Target, the Campylobacter SelT/selW/selH selenoprotein (possibly a single domain of it): MQIKISYCNVCPKITAESLNLEAELKKNFPSAKISREAGEKGSFVVNADGKVVYDYNSFERPRFPEKGEIVTTIKKDFNL

Starting nanobody, numbered sequentially along the chain: QVQLQESGGGLVQPGGSLRLSCAASGFIPNIAVMSWVRQAPGKGLEVVSDIFLREDKTYYADSVRGRFTISRDNAKNTLYLQMNSLKPEDTAVYYCAKDAHYADDDIFLYRGPGTQVTVSS

Predicted structure:
């Protein structure tokens, strides 16, 4: 499984949240290839095997994921 | 080092208008989510409006939607709140805040001292 975090690398808060998420995903998916890459300004998007599983800007009021939210979404979407 | 200073509050009659300003320093405002938050007498904090990093993404509380407009001038490092059709219920101290999300800790860390808005006959 390949998980990519595309994030605004000039945005301090978004950058910090991308690091927190990377650590959580490595802990919960130790066999996955997990990476962070620079994205568009204001972006925070998580892609698992080509599927977008989180997009910060998709909400009416943008928010960061809760602890465990993305792990739960990936497990459901990929029947894990 | 982050400093936020609100101004433009005052006493206004119902139906009137005010424009609040927030002077920002110590950070680059266009890479932070900026917010207006208010506290009415005897009430908790209410997020009134946010302006996000994507240019056209704003949020308004239902109580102010259609009456208030958030904006920023990045050249002046200044956030604004245009308040029209003011009601007595809008009476509050108004704060500007940096990176305020619904996790309240960020609001407490980076906000100004506030400006009083009073809507009364």
């Amino acid at each position: 499984m390949q998980i990519k975090i595309s994030y605004c690398n000039v945005c301090p808060k978004i950058t910090a949240e991308s690091l927190n998420l990377e650590a959580e995903l490595k802990k919960n998916f130790p066999s996955a290839k997990i990476s962070r890459e620079a994205g568009e300004k204001g972006s925070f998007v998580v892609n698992a095997d080509g599927k977008v599983v989180y997009d910060y800007n998709s909400f009416e009021r943008p928010r960061f994921p809760e602890k465990g939210e993305i792990v739960t979404t990936i497990k459901k979407d990929f029947n894990l | 080092q982050v400093q936020l200073q609100e101004s433009g509050g005052g006493l206004v009659q119902p139906g009137g208008s005010l424009r609040l300003s927030c002077a920002a320093s110590g950070f680059i405002p266009n890479i932070a989510v900026m917010s207006w938050v208010r506290q009415a007498p005897g009430k908790g904090l209410e997020v009134v409006s946010d302006i996000f990093l994507r240019e056209d993404k704003t949020y308004y509380a239902d109580s102010v939607r259609g009456r208030f407009t958030i904006s920023r001038d990045n050249a002046k490092n200044t956030l604004y709140l245009q308040m029209n059709s003011l009601k007595p219920e809008d009476t509050a101290v108004y704060y500007c805040a940096k990176d305020a999300h619904y996790a309240d800790d960020d609001i407490f860390l980076y906000r100004g001292p506030g400006t009083q808005v009073t809507v009364s006959s």

All structures and binding outcomes below were computational predictions, and none was measured.

## Mutant 1

In the modelled complex, the I31->L, F52->H mutant bound far less favorably than the parent, the starting nanobody. In that parent, CDR1 residue I31 lay against target V10 and P12, and CDR2 residue F52 against target R61 and P62. The mutant could not be placed reliably. Leucine branches differently and histidine is more polar than phenylalanine, so either could have spoiled the fit.

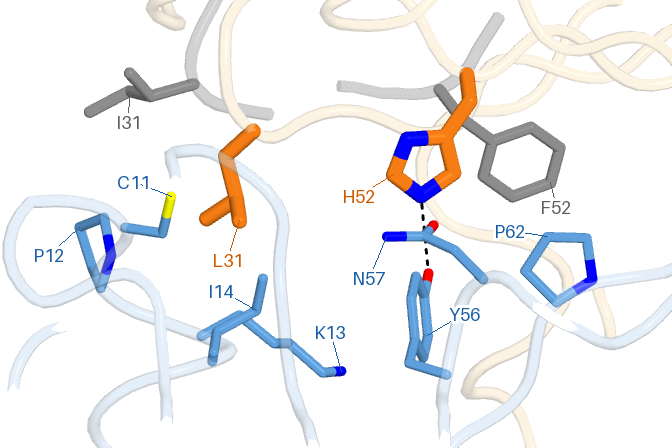
I31->L and F52->H near target P12, Y56 and P62, with old side chains gray, new ones orange and target residues blue. These views use one predicted model apiece and draw its polar contacts as dashes; the discussion ignores those that don't recur across predictions.

## Mutant 2

With Y59->L and A100->D, predicted affinity fell far below the parent's. Binder Y59 in CDR2 had rested on target R61, whereas A100 in CDR3 had no steady partner. No dependable binding mode emerged. Losing an aromatic face beside the arginine was a plausible cause, though the added charge could also have mattered.

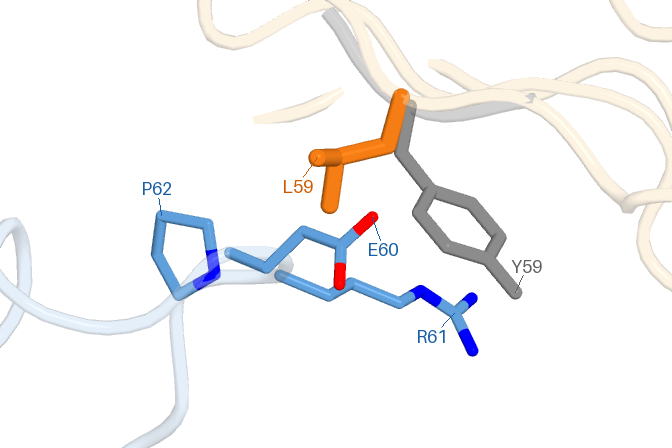
Y59->L overlaid on the parent's pose, beside target E60, R61 and P62.

## Mutant 3

Following K57->L and D106->I, computed binding was greatly reduced. Binder K57 in CDR2 had hydrogen-bonded to the backbone of target N57 and F59 and touched P62, while D106 in CDR3 had formed a salt bridge with target K13. The new contacts were uncertain, but neither hydrocarbon side chain could have supplied those polar bonds.

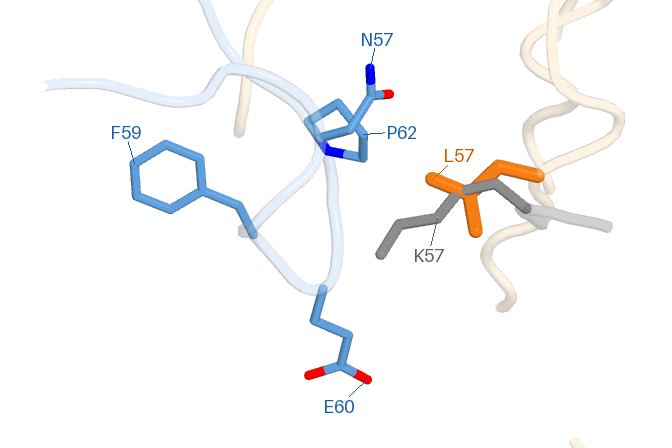
K57->L overlaid on the parent's pose, beside target N57, F59 and P62.

## Mutant 4

The pair I31->M and Y102->V was predicted to be roughly affinity-neutral. Binder M31 kept the contact with target V10 but not P12, and V102 in CDR3 lost the tyrosine's contact with target R61. This suggested that neither lost contact was essential, although one replacement might have offset the other. The parent was kept.

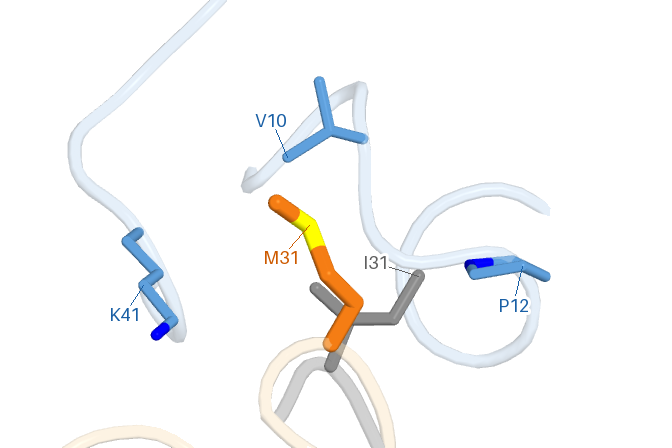
I31->M with target V10, P12 and K41.

## Mutant 5

After R54->D and Y102->W, the binder was expected to hold the target more loosely than the parent did. Binder R54 in CDR2 had paired with target E40 and leaned on N57, and binder Y102 had touched target R61. The mutant's placement was unreliable. Aspartate might have repelled target E40, or the larger tryptophan might have fitted poorly.

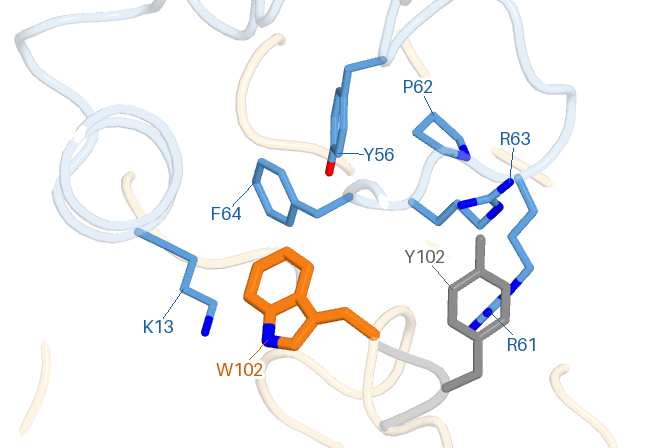
Y102->W with target K13, Y56, R61 and F64.

## Mutant 6

The replacement was K57->I alone, and the predicted hold on the target was much looser. No convincing complex formed. Isoleucine lacks the reach and the amino group with which lysine had bonded to the backbone of target N57 and F59. Those bonds therefore seemed important, and their loss might also have explained mutant 3.

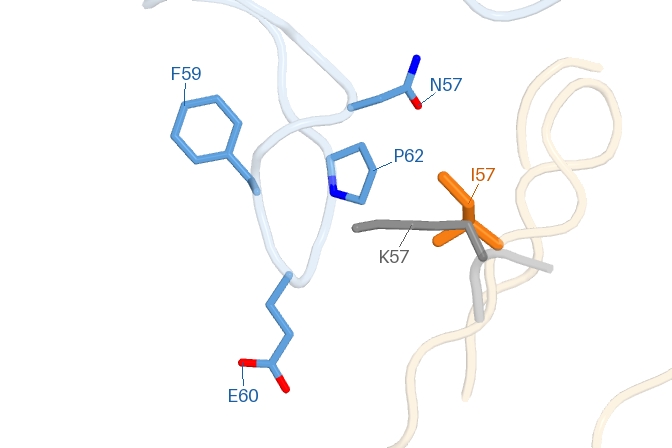
K57->I overlaid on the parent's pose, beside target N57, F59 and P62.

## Mutant 7

In the computed complex, the Y59->N mutant bound far less favorably than the parent. Its geometry was unresolved. Asparagine can hydrogen-bond but is too small to cover target R61 as tyrosine had, which pointed to a need for the broad ring, in keeping with mutant 2.

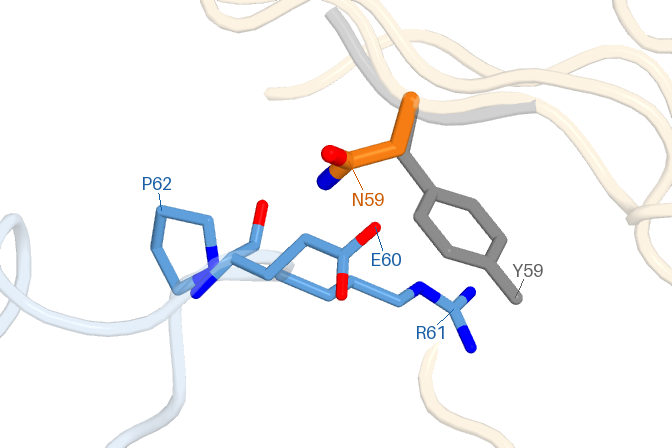
Y59->N overlaid on the parent's pose, beside target E60, R61 and P62.

## Mutant 8

With R54->N, predicted affinity was diminished relative to the parent. The model gave no trustworthy arrangement, but a short, neutral amide could not have kept the salt bridge to target E40 and might have missed target N57. Removing arginine thus appeared costly even without a charge reversal, though less so than replacing binder K57 or Y59.

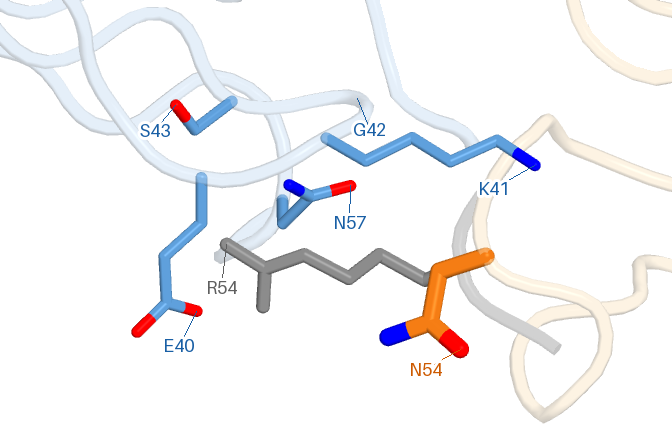
R54->N with target E40, K41 and N57.

## Mutant 9

Following L53->G, modelled binding was sharply reduced. Binder L53 in CDR2 had sat against target C11 and G42, and the mutant found no well-defined position. Glycine removed that side chain entirely and may also have made the loop more flexible.

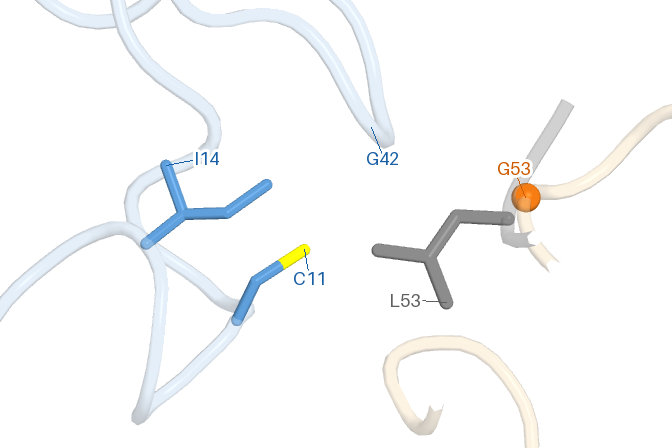
L53->G overlaid on the parent's pose, beside target C11, I14 and G42.

## Mutant 10

L53->Y was predicted to be strongly affinity-enhancing. Tyrosine retained the contacts with target C11 and G42 and also reached I14 and Y56. Together with the glycine result, this suggested a largely nonpolar patch that leucine had only partly covered. This mutant became the parent.

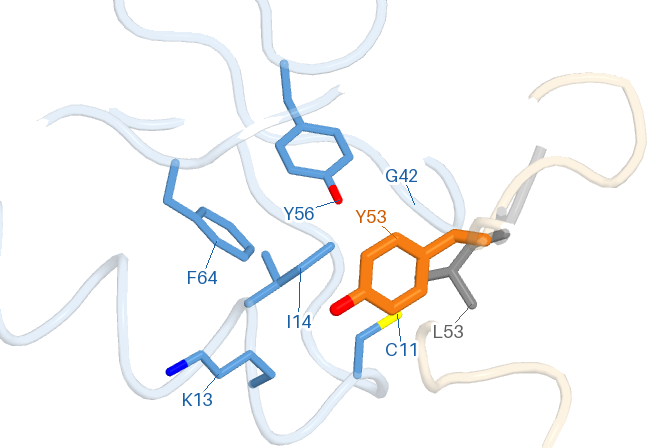
L53->Y with target C11, I14, G42 and Y56.

## Mutant 11

After F52->L and Y53->L, the modelled binder held on far more loosely than its parent. It had no reliable pose. The replacements removed neighboring rings, one from target R61 and P62, the other from target C11, I14, G42 and Y56. Undoing the previous gain could have explained the drop by itself, so the cost of F52->L remained unknown.

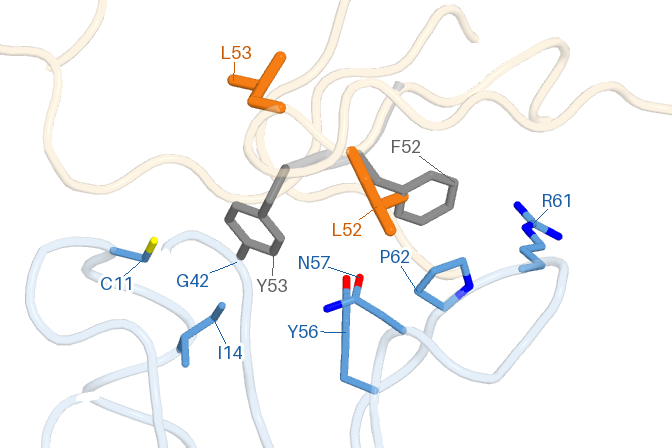
F52->L and Y53->L overlaid on the parent's pose, beside target I14, Y56, R61 and P62.

## Mutant 12

With D50->N and Y59->F, computed affinity dropped far below the parent's. Both CDR2 residues had engaged target R61, D50 through a salt bridge and Y59 through packing. The replacements largely preserved shape, yet the complex became uncertain. Loss of the negative charge was a likely reason, but a role for the tyrosine hydroxyl could not be excluded.

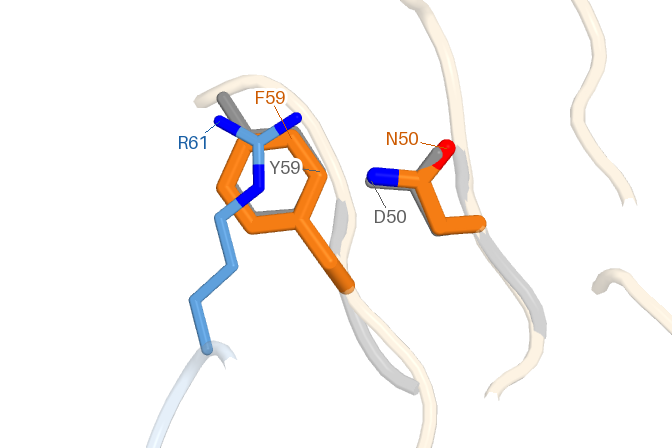
D50->N and Y59->F overlaid on the parent's pose, beside target R61.

## Mutant 13

Following D50->G and R54->S, predicted binding was greatly reduced. In this parent, binder R54 only lay against target N57, without its earlier salt bridge, while binder D50 still paired with target R61. The mutant could not be positioned with confidence. A second large loss involving D50 pointed toward its salt bridge, although D50 had not been replaced alone.

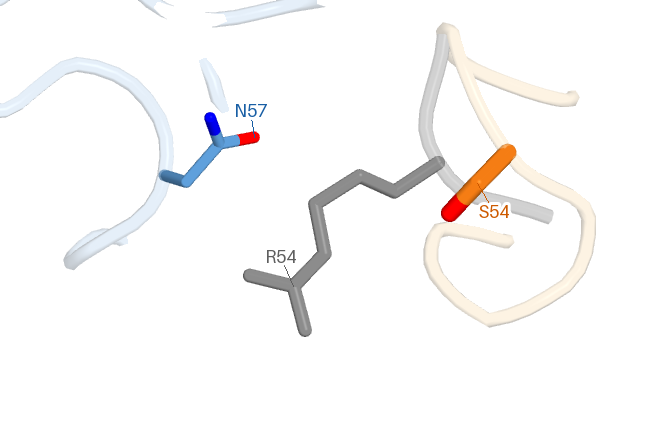
R54->S overlaid on the parent's pose, beside target N57.

## Mutant 14

In the model, the K57->V, Y102->D mutant bound far less favorably than the parent. Its contacts could not be established. Binder Y102 had only grazed target R61, whereas binder K57 still bonded to the backbone of target N57 and F59. Given mutant 6, exchanging lysine for another branched hydrocarbon seemed the likelier cause.

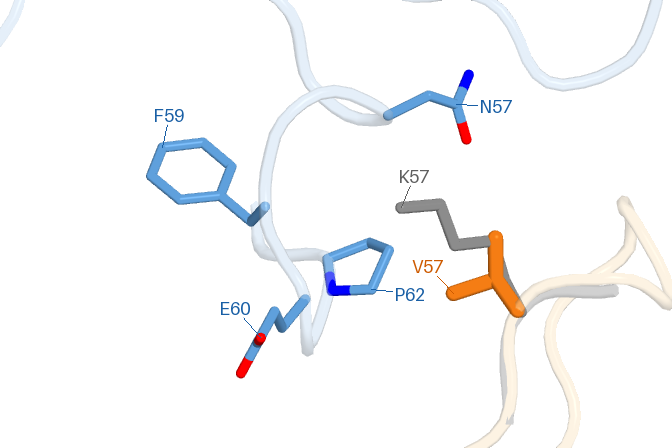
K57->V overlaid on the parent's pose, beside target N57, F59 and P62.

## Mutant 15

The replacements Y53->E and Y59->M were together predicted to be strongly affinity-reducing. No credible pose resulted. Glutamate would have brought a charge to the patch around target C11, I14 and Y56, and methionine offered target R61 no aromatic face. Either could have contributed.

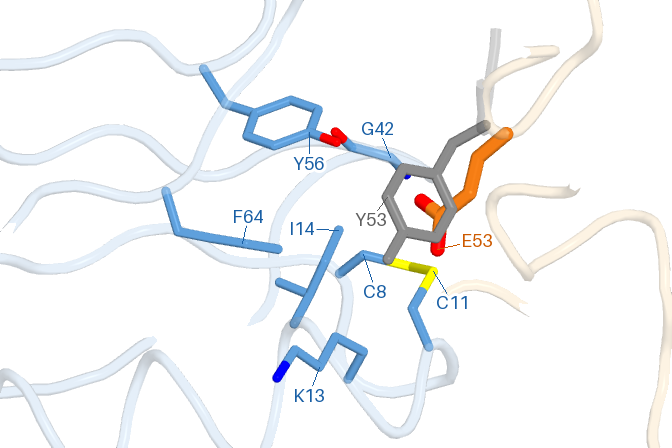
Y53->E overlaid on the parent's pose, beside target C11, I14, G42 and Y56.

## Mutant 16

After I31->F and D99->E, the binder was predicted to hold the target more tightly than the parent did. Binder I31 had touched target V10, C11 and P12; phenylalanine kept the first two and traded P12 for K41. In CDR3, E99 lay against target K13 as aspartate had. Target K41 also gained hydrogen bonds from binder N30 and the backbone of binder Y53.

The larger ring may have settled these loops around target K41, but its effect could not be separated from that of the longer acid. Both replacements were carried forward.

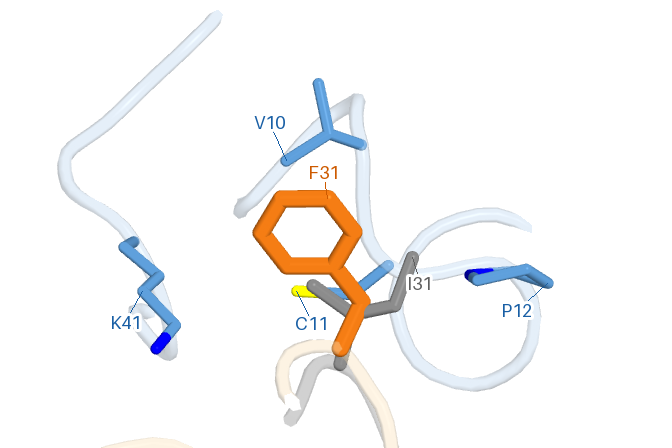
I31->F with target V10, C11, P12 and K41.

## Mutant 17

The replacements were H101->D and A103->G, both in CDR3, and the computed hold on the target was tighter than the parent's. Binder H101 had rested on target F64, whereas D101 met target P12. Binder A103 had lacked a steady contact, but G103 made a backbone hydrogen bond to target K13. Elsewhere, binder N30 lost its backbone hydrogen bond to target K41.

Glycine may have let the loop turn toward target K13, where an extra acid would suit the positive charge, though neither replacement was tested alone. Both were kept.

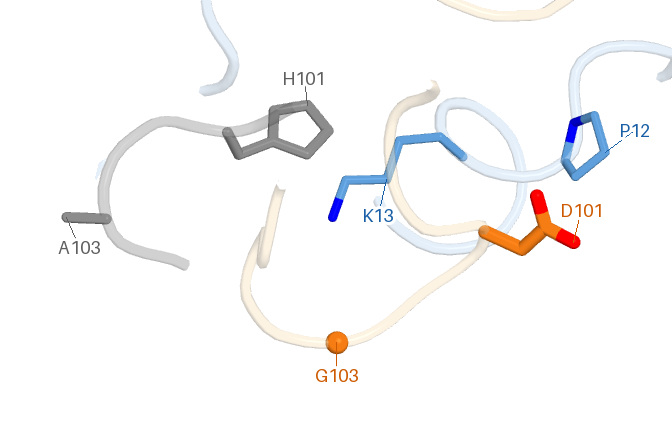
H101->D and A103->G near target P12 and K13, with the earlier binder overlaid on the new pose.

## What the predictions favored

Mutant 17 was the best design overall, with far better predicted binding than the start. It carried I31->F, L53->Y, D99->E, H101->D and A103->G.

Final sequence: QVQLQESGGGLVQPGGSLRLSCAASGFIPNFAVMSWVRQAPGKGLEVVSDIFYREDKTYYADSVRGRFTISRDNAKNTLYLQMNSLKPEDTAVYYCAKEADYGDDDIFLYRGPGTQVTVSS

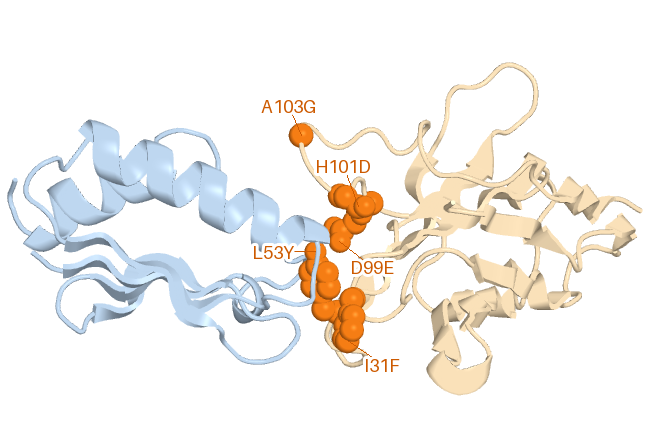
The final complex, with the target pale blue, the binder pale orange and side chains that differ from the start as orange spheres.

CDR2 carried much of the modelled interface. Single replacements gave the clearest preferences: a large aromatic at binder position 53 to cover target C11, I14, G42 and Y56, lysine at 57 to bond with the target backbone, and tyrosine at 59 against target R61. Arginine was also preferred at binder position 54, at least in the starting design. Paired replacements suggested, less firmly, keeping binder D50 for its salt bridge to target R61 and binder F52 against target Y56, R61 and P62.

CDR1 and CDR3 allowed more change. Again from paired replacements, the predictions favored phenylalanine at binder position 31, beside target V10, C11 and K41, and an acidic, glycine-containing CDR3. In the final design, binder D101 touched target P12, while binder E99, G103 and D105 engaged target K13, the last through a salt bridge. The predictions disfavored hydrocarbon side chains at binder position 57 and glycine at 53, as did every mutant that stripped a ring or a charge from the residues around target R61.